Q: What is the target, and where does the binder sit?

A: It is a CYTH domain-containing protein from Bacteroidota, possibly just one domain of it. A nanobody covers its C-terminal helices and tail, plus neighboring strands and loops.

Q: The target sequence is METREIRWFSTEPFNKIETTFNRLFAGSIIEEPERLDTYLYTSCNEVNIKIRDGQLDIKKRTSEPKSRIKIGSNGGYAEKWIKWSIDNPLHVRPSEHWYEVRKQRKLVFLDEHNKIMSYKEDDSKPIGLQIELTNLCVDEKTFHSIALEWTSKEYNQNDEILENLLKDSELKLLQSMGYPEYLSTIVNKPLALLEF

The starting nanobody is EVQLQASGGGFVQPGGSLRLSCAASGATDNAKAAGWFRQAPGKEREFVSAINLIFDGLHYYADSVKGRFTISRDNSKNTVYLQMNSLRAEDTATYYCAWKALLDDISDKTYWGQGTQVTVSS

Structure prediction before any mutation:
């Protein structure tokens, strides 16, 4: 399973983007209940390992690191990932290597032409673009993320709907990262954050 | 290249206060973190405090300084501060600021200031 992803993280809500998201996609937004993902902290930004409901997900980055792109006036780092999912009842406990990430997501699905799609949980996941707004809690600290995830082989990141969504946003390039880099940036390990 | 100027050190009596400044210039747009280290004569350099420059509100302290020292920043000046209160003789050291920034697409580099002397003595 291969995806192309652009993700941003912040300690502040993306209020302007969320307002536009709610307006553009009214009636098609999927609001998920809170869920718990448990991530393995690694020193490697190329590997993302998580456990959700007894399923082990392993992602490997297949693209060059820090591949800069623009959507309107907003810069981000695009990443390609390949994913394996393994039904494994791993029983992990919170530790210095595993971090619990509580998530509450809003999702919308667009087709290969960036048109809004109806999607139900019992349907096959559509080929196209997933737009995700997420509230995150890690070590009792609140974060927010926005992600664009393409499952299609063809990508149109310059489409007007994406420019409209991100118009007047305050996205910063250094906020663009995958979950492994995000976790390495926020964990309370001074040596990992500042390698002196 | 990032260039760092540390200042604000000095001589102070036990229980006193000092505020250190670390001003960064050059290619500071890619800064990820900044912090303070200290080194007393005959001892190894030790971590004092750090601030996350990507995510606001994430501050880190060595146990020996928690509750007494506060790290902060002034985004308009590319400056990081260390407010040192309730100073003790064992806080006497040369204080070095450091900045971690993205040097290229895949690597980080840590830049060091020249250091500023803090002396706490009766």
């Amino acid at each position: 399973m291969e995806t192309r992803e652009i993700r941003w993280f912040s300690t502040e809500p993306f209020n302007k983007i969320e307002t536009t998201f709610n307006r553009l996609f009214a009636g098609s937004i999927i609001e998920e209940p809170e869920r718990l993902d448990t991530y393995l902290y690694t020193s490697c930004n190329e590997v993302n390992i998580k456990i959700r409901d007894g399923q082990l997900d392993i992602k490997k980055r297949t693209s060059e690191p820090k591949s800069r792109i623009k959507i309107g006036s907003n810069g981000g780092y695009a990443e390609k990932w390949i994913k394996w999912s393994i039904d494994n009842p791993l029983h992990v406990r919170p530790s210095e290597h595993w971090y619990e990430v509580r998530k509450q997501r809003k999702l919308v699905f667009l087709d290969e032409h960036n048109k809004i799609m109806s999607y139900k949980e019992d349907d096959s996941k559509p080929i196209g673009l997933q737009i995700e707004l997420t509230n995150l809690c890690v070590d009792e600290k609140t974060f927010h993320s926005i992600a664009l995830e393409w499952t299609s082989k063809e990508y149109n990141q310059n489409d007007e709907i994406l420019e409209n969504l991100l118009k007047d946003s305050e996205l910063k390039l250094l906020q663009s990262m995958g979950y492994p880099e995000y976790l390495s940036t926020i964990v309370n390990k001074p040596l990992a954050l500042l390698e002196f | 290249e990032v260039q760092l100027q540390a200042s604000g050190g000095g001589f102070v009596q036990p229980g006193g206060s000092l505020r250190l400044s670390c001003a960064a210039s050059g290619a500071t747009d890619n800064a990820k973190a900044a912090g303070w280290f200290r080194q007393a004569p005959g001892k190894e350099r030790e971590f004092v405090s750090a601030i996350n420059l990507i995510f606001d509100g994430l501050h880190y302290y060595a146990d020996s300084v928690k509750g007494r020292f506060t790290i902060s920043r002034d985004n308009s000046k590319n400056t990081v501060y260390l407010q040192m209160n309730s100073l003790r003789a064992e806080d006497t050291a040369t204080y070095y600021c450091a900045w971690k920034a993205l040097l290229d697409d895949i690597s980080d580099k840590t830049y060091w200031g020249q250091g500023t002397q803090v002396t706490v003595s009766s």

How should I read the trials?

A: All structures are computer models, and every effect on binding is predicted from them, not measured. Numbering runs sequentially along each chain, not by an antibody scheme. Mutations are always in the binder, and each trial is compared with the baseline, the best design so far.

Q: The first trial combines Lys32 to Tyr in CDR1 with Asp105 to Asn in CDR3. Lys32 forms a salt bridge with target Glu181 near target Lys66, which Asp105 grazes. What happens?

A: Predicted affinity falls sharply. Tyr32 rests on target Leu193, and Asn105 still only brushes Lys66. Losing the salt bridge may contribute.

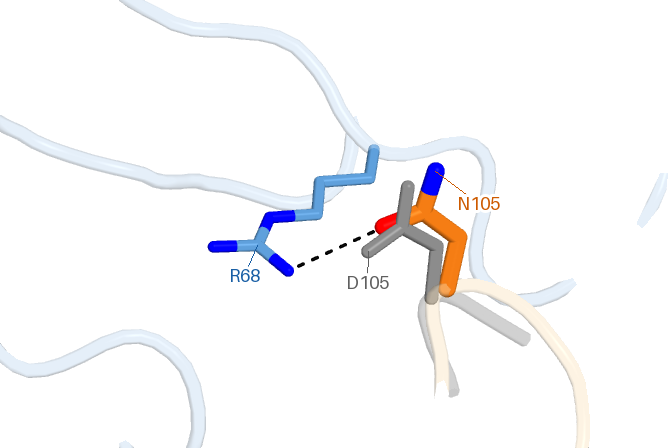
Asp105 to Asn near target Arg68, with the old binder overlaid on the new pose; old side chains are gray, new ones orange and target residues blue. These views use one predicted model apiece and draw its polar contacts as dashes; a bond that most other predictions lack is treated as absent in the text.

Q: What about Ala31 to Val with Thr110 to Val? Ala31 skims target Leu174, while Thr110 touches target Phe196 and hydrogen-bonds to the Glu195 backbone.

A: The ranking is essentially unchanged, so the baseline stays. Val31 remains peripheral, and Val110 keeps the packing without the hydrogen bond. New contacts between binder Asp105 and target Tyr77 may compensate.

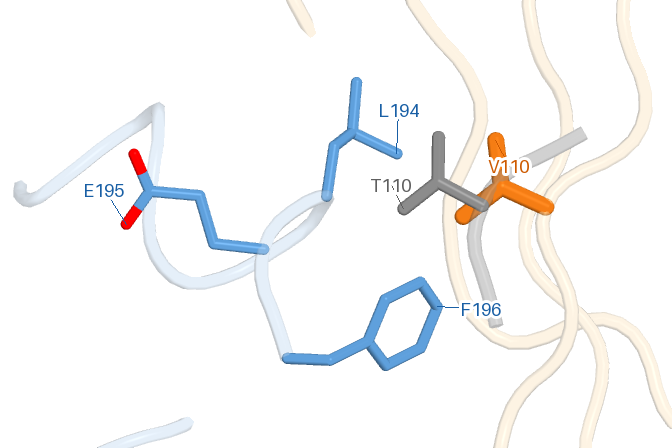
Thr110 to Val beside target Leu194, Glu195 and Phe196.

Q: In CDR2, Phe55 fills a pocket including target Phe9, Phe143, Met177, Tyr182 and Ile186, and Leu58 lies against Lys141, Phe143 and Ile186. How do Phe55 to Ile and Leu58 to Gly fare?

A: They rank far worse, with no reliable pose. Shrinking both side chains probably removes too much hydrophobic packing.

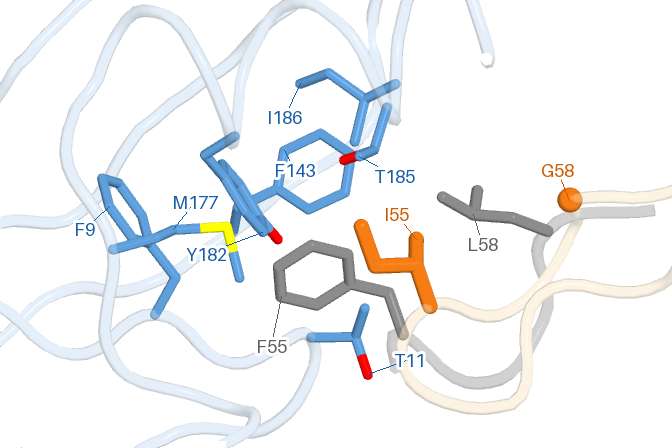
Phe55 to Ile and Leu58 to Gly near target Phe9, Phe143, Tyr182 and Ile186.

Q: And Phe55 to Gln alone, in that same pocket?

A: It is computed to be strongly unfavorable, and the binder's placement becomes uncertain. In this setting, a polar amide apparently cannot make up for the ring.

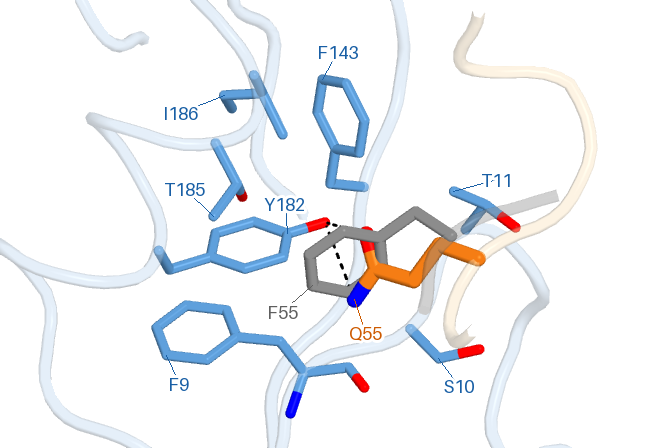
Phe55 to Gln near target Phe9, Thr11 and Tyr182.

Q: How does Phe55 to Arg do there?

A: Predicted affinity falls steeply, again without a trustworthy pose. Burying a charge among hydrophobic side chains is probably costly.

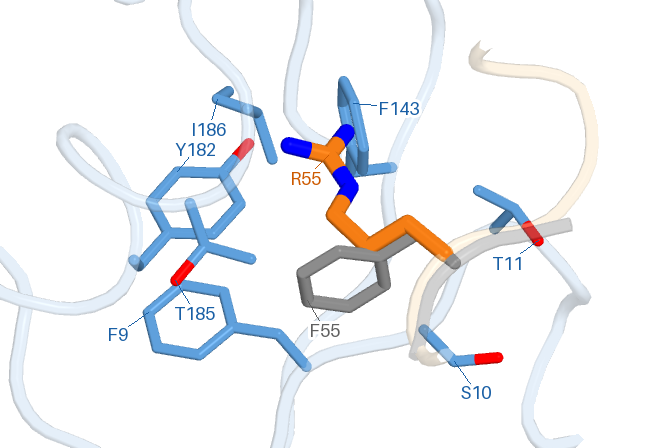
Phe55 to Arg, overlaid on the earlier pose, near target Phe9, Phe143 and Tyr182.

Q: Ile106 in CDR3 hardly reaches target Pro65 and Lys66. What does Ile106 to Asp do?

A: It ranks better and becomes the baseline. Asp106 lies against target Lys66, forms a salt bridge with Arg68 and hydrogen-bonds to Tyr77. The backbone of binder Asp104 also bonds to Arg68. A carboxylate seems well matched to this basic patch.

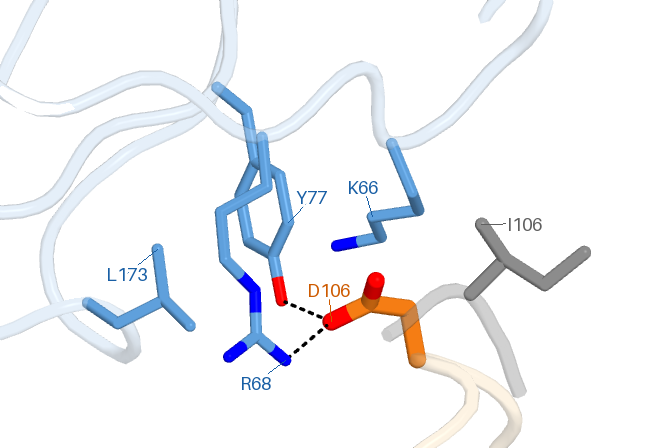
Ile106 to Asp by target Lys66, Arg68 and Tyr77, with the old binder overlaid on the new pose.

Q: Next come Asp56 to Gly and Leu102 to Gly. Asp56 sits close to the like-charged target Glu12, and Leu102 rests on target Leu174.

A: The pair is computed to be very unfavorable. Gly56 grazes target Thr11, and Gly102 has no stable contact. Lost packing and floppier loops may outweigh any relief from repulsion.

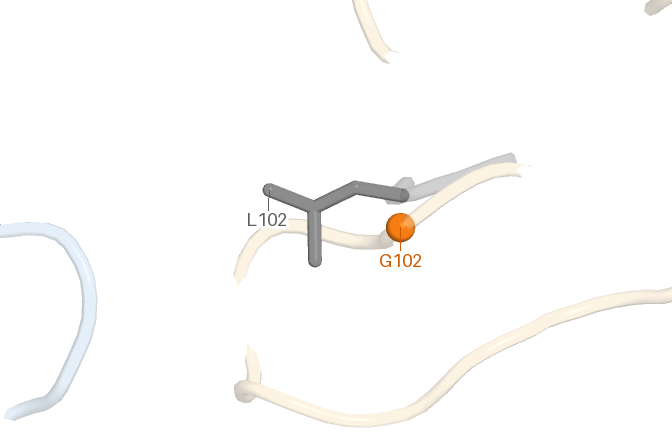
Leu102 to Gly, with the old binder overlaid on the new pose and no target residue near enough to draw.

Q: What of Asn52 to His with Leu102 to Tyr? Asn52 hydrogen-bonds to the target's Thr185 backbone, and Leu102 meets Leu174.

A: Predicted affinity falls a long way. Tyr102 keeps Leu174 and adds hydrogen bonds to target Lys66 and Glu181. However, His52 merely touches Thr185, and binder Tyr60 also loses its bond to that backbone, which may cost more.

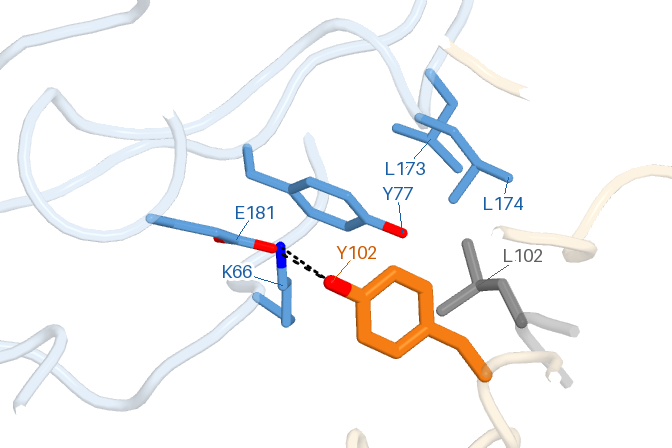
Leu102 to Tyr among target Lys66, Leu174 and Glu181.

Q: Consider Asp29 to Arg, Leu58 to Tyr and Asp106 to Asn. On the target, Asp29 brushes Leu174, Leu58 touches Lys141, Phe143 and Ile186, and Asp106 engages Arg68 and Tyr77.

A: This ranks worse. Arg29 and Tyr58 keep the same partners, but Asn106 holds only Lys66. Losing the Arg68 salt bridge is a plausible cause, though not isolated here.

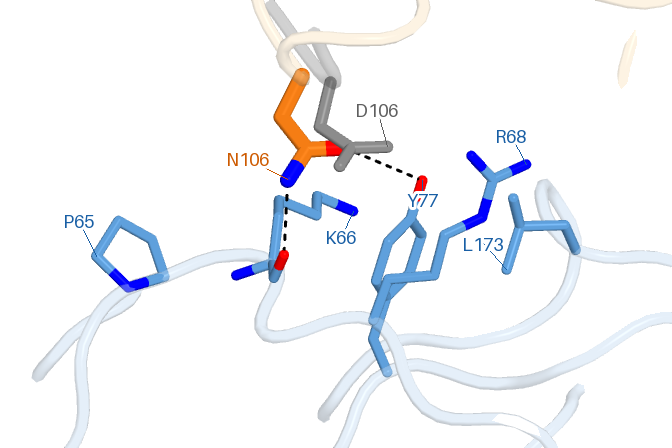
Asp106 to Asn near target Lys66, Arg68 and Tyr77.

Q: Now take Ala33 to Tyr, Phe55 to Gln and Asp56 to Ala. Ala33 touches target Leu193, Phe55 fills its pocket, and Asp56 faces target Glu12.

A: Predicted affinity rises, and all three are carried forward. Tyr33 lies on Leu193. Gln55 hydrogen-bonds to target Tyr182 and the backbones of Phe9 and Thr11, while Ala56's backbone also bonds to Thr11. Gln55 ranked far worse alone, so it seems to depend on its surroundings, perhaps on removing the repulsion next door.

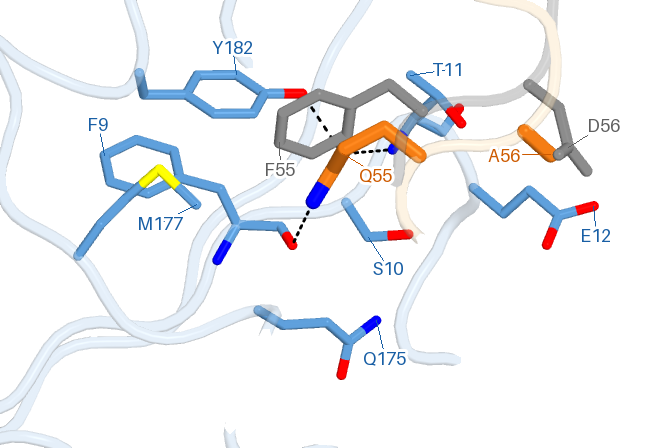
Phe55 to Gln and Asp56 to Ala beside target Phe9, Thr11, Glu12 and Tyr182.

Q: What follows from Ile54 to Leu, Leu58 to Gln and Thr110 to Met? On the target, Ile54 contacts Leu174 and Gln175, Leu58 contacts Thr11 and Ile186, and Thr110 now skims Glu195.

A: The design ranks much worse and has no dependable pose. A polar residue against Ile186 may be a poor fit, but no contacts are available to confirm that.

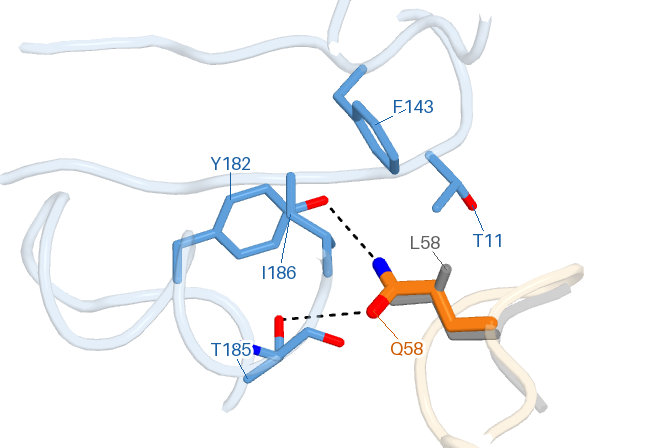
Leu58 to Gln near target Thr11, Phe143 and Ile186.

Q: And Ala50 to Ser, Ile54 to Leu and Leu58 to Arg? Ala50 has no consistent contact, and the other two pack as just described.

A: That is computed to be highly unfavorable, with the pose again unresolved. Both trials introduce Leu54 and make position 58 polar, so either could be responsible.

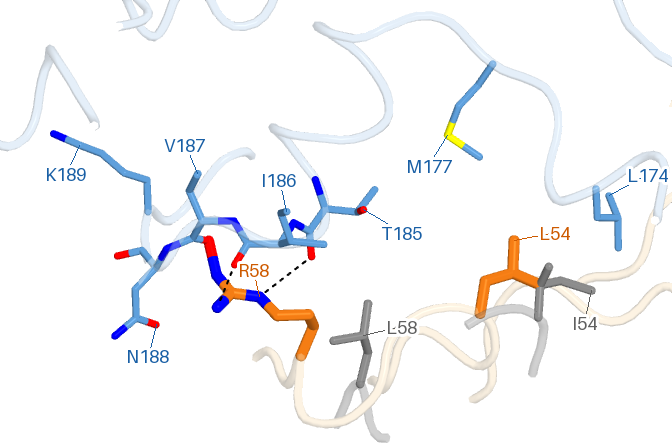
Leu58 to Arg and Ile54 to Leu near target Leu174, Met177 and Ile186.

Q: How about Leu102 to Met with Asp106 to Lys? Leu102 sits on target Leu174, and Asp106 holds target Lys66, Arg68 and Tyr77.

A: The pair ranks better and forms the new baseline. Met102 keeps Leu174, while Lys106 only grazes target Glu64, Pro65 and Lys66. Binder Asp105 takes over the Arg68 salt bridge and Tyr77 hydrogen bond. That handover probably makes the charge reversal tolerable, though neither mutation can be credited alone.

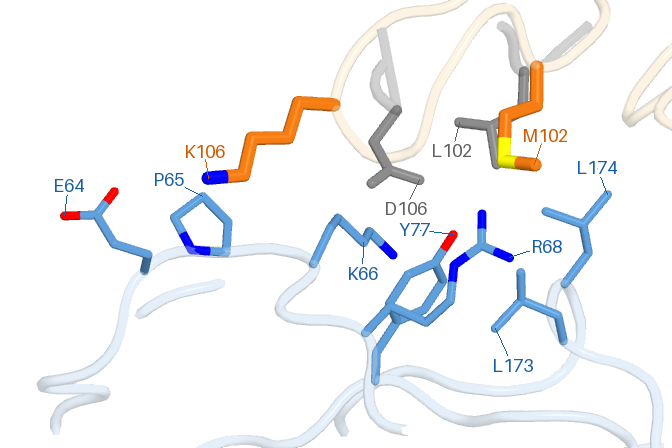
Leu102 to Met and Asp106 to Lys near target Lys66, Arg68, Tyr77 and Leu174.

Q: Suppose Tyr33 to Ala, Gln55 to Phe and Ala56 to Asp restore the original residues. On the target, Tyr33 covers Pro190 and Leu193, Gln55 bonds to Phe9, Thr11 and Tyr182, and Ala56 meets Thr11 and Glu12.

A: Predicted affinity falls. Ala33 shifts to target Leu194, and Phe55 refills the pocket without glutamine's hydrogen bonds. Asp56 keeps the Thr11 backbone bond but again crowds Glu12 with like charge. This supports the earlier three mutations as a set.

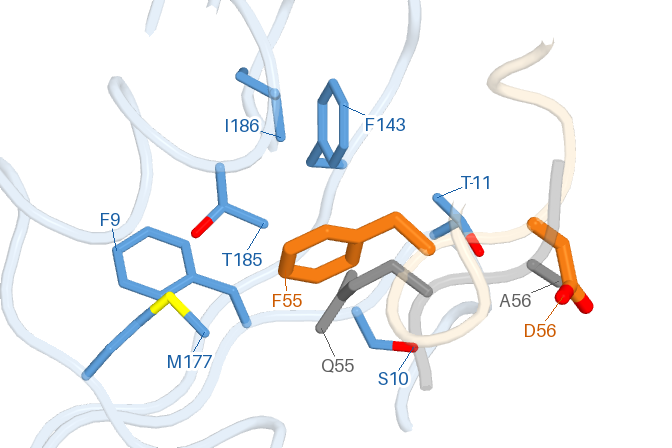
Gln55 to Phe and Ala56 to Asp near target Phe9, Thr11 and Phe143.

Q: What do Lys100 to Trp and Thr110 to Arg do? Lys100 hydrogen-bonds to the target's Ala192 backbone, and Thr110 rests against Phe196.

A: They rank worse. Trp100 keeps that bond and adds contact with target Leu193, while Arg110 trades Phe196 packing for a bond to the Glu195 backbone. The contacts do not clearly explain the drop.

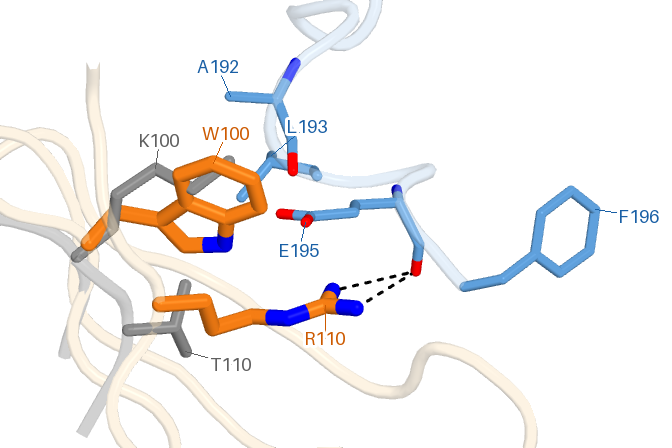
Lys100 to Trp and Thr110 to Arg along target Ala192, Leu193, Glu195 and Phe196.

Q: Which design is best overall?

A: The one carrying Ala33 to Tyr, Phe55 to Gln, Asp56 to Ala, Leu102 to Met and Ile106 to Lys. It ranks far better than the start, with a confidently modelled interface.

Its sequence is EVQLQASGGGFVQPGGSLRLSCAASGATDNAKYAGWFRQAPGKEREFVSAINLIQAGLHYYADSVKGRFTISRDNSKNTVYLQMNSLRAEDTATYYCAWKAMLDDKSDKTYWGQGTQVTVSS

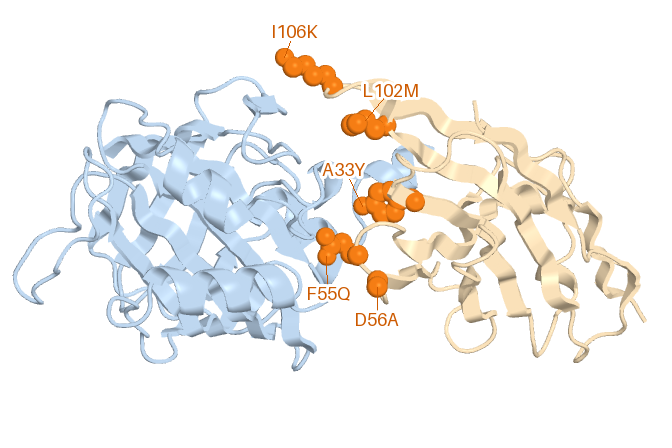
The final complex, with the target pale blue, the binder pale orange and side chains that differ from the start as orange spheres.

Q: What does this target want from a binder?

A: The predictions favor a CDR3 carboxylate, at 105 or 106, reaching target Arg68 and Tyr77. They favor Gln55 bonding to target Phe9, Thr11 and Tyr182 when accompanied by Tyr33 and Ala56. Without those companions, Phe ranks best among the residues tried at 55.

Hydrophobic contacts carry much of the rest: binder Ile54 and Met102 on target Leu174, Leu58 on Ile186, and Tyr33 and Tyr60 on Pro190 and Leu193. The binder's framework residues Phe37 and Trp112 meet target Phe196.

The predictions argue against Arg55. More tentatively, since these mutations came in groups, they discourage an acid beside target Glu12, glycine or strongly polar residues at 58, and removing the side chain at 102.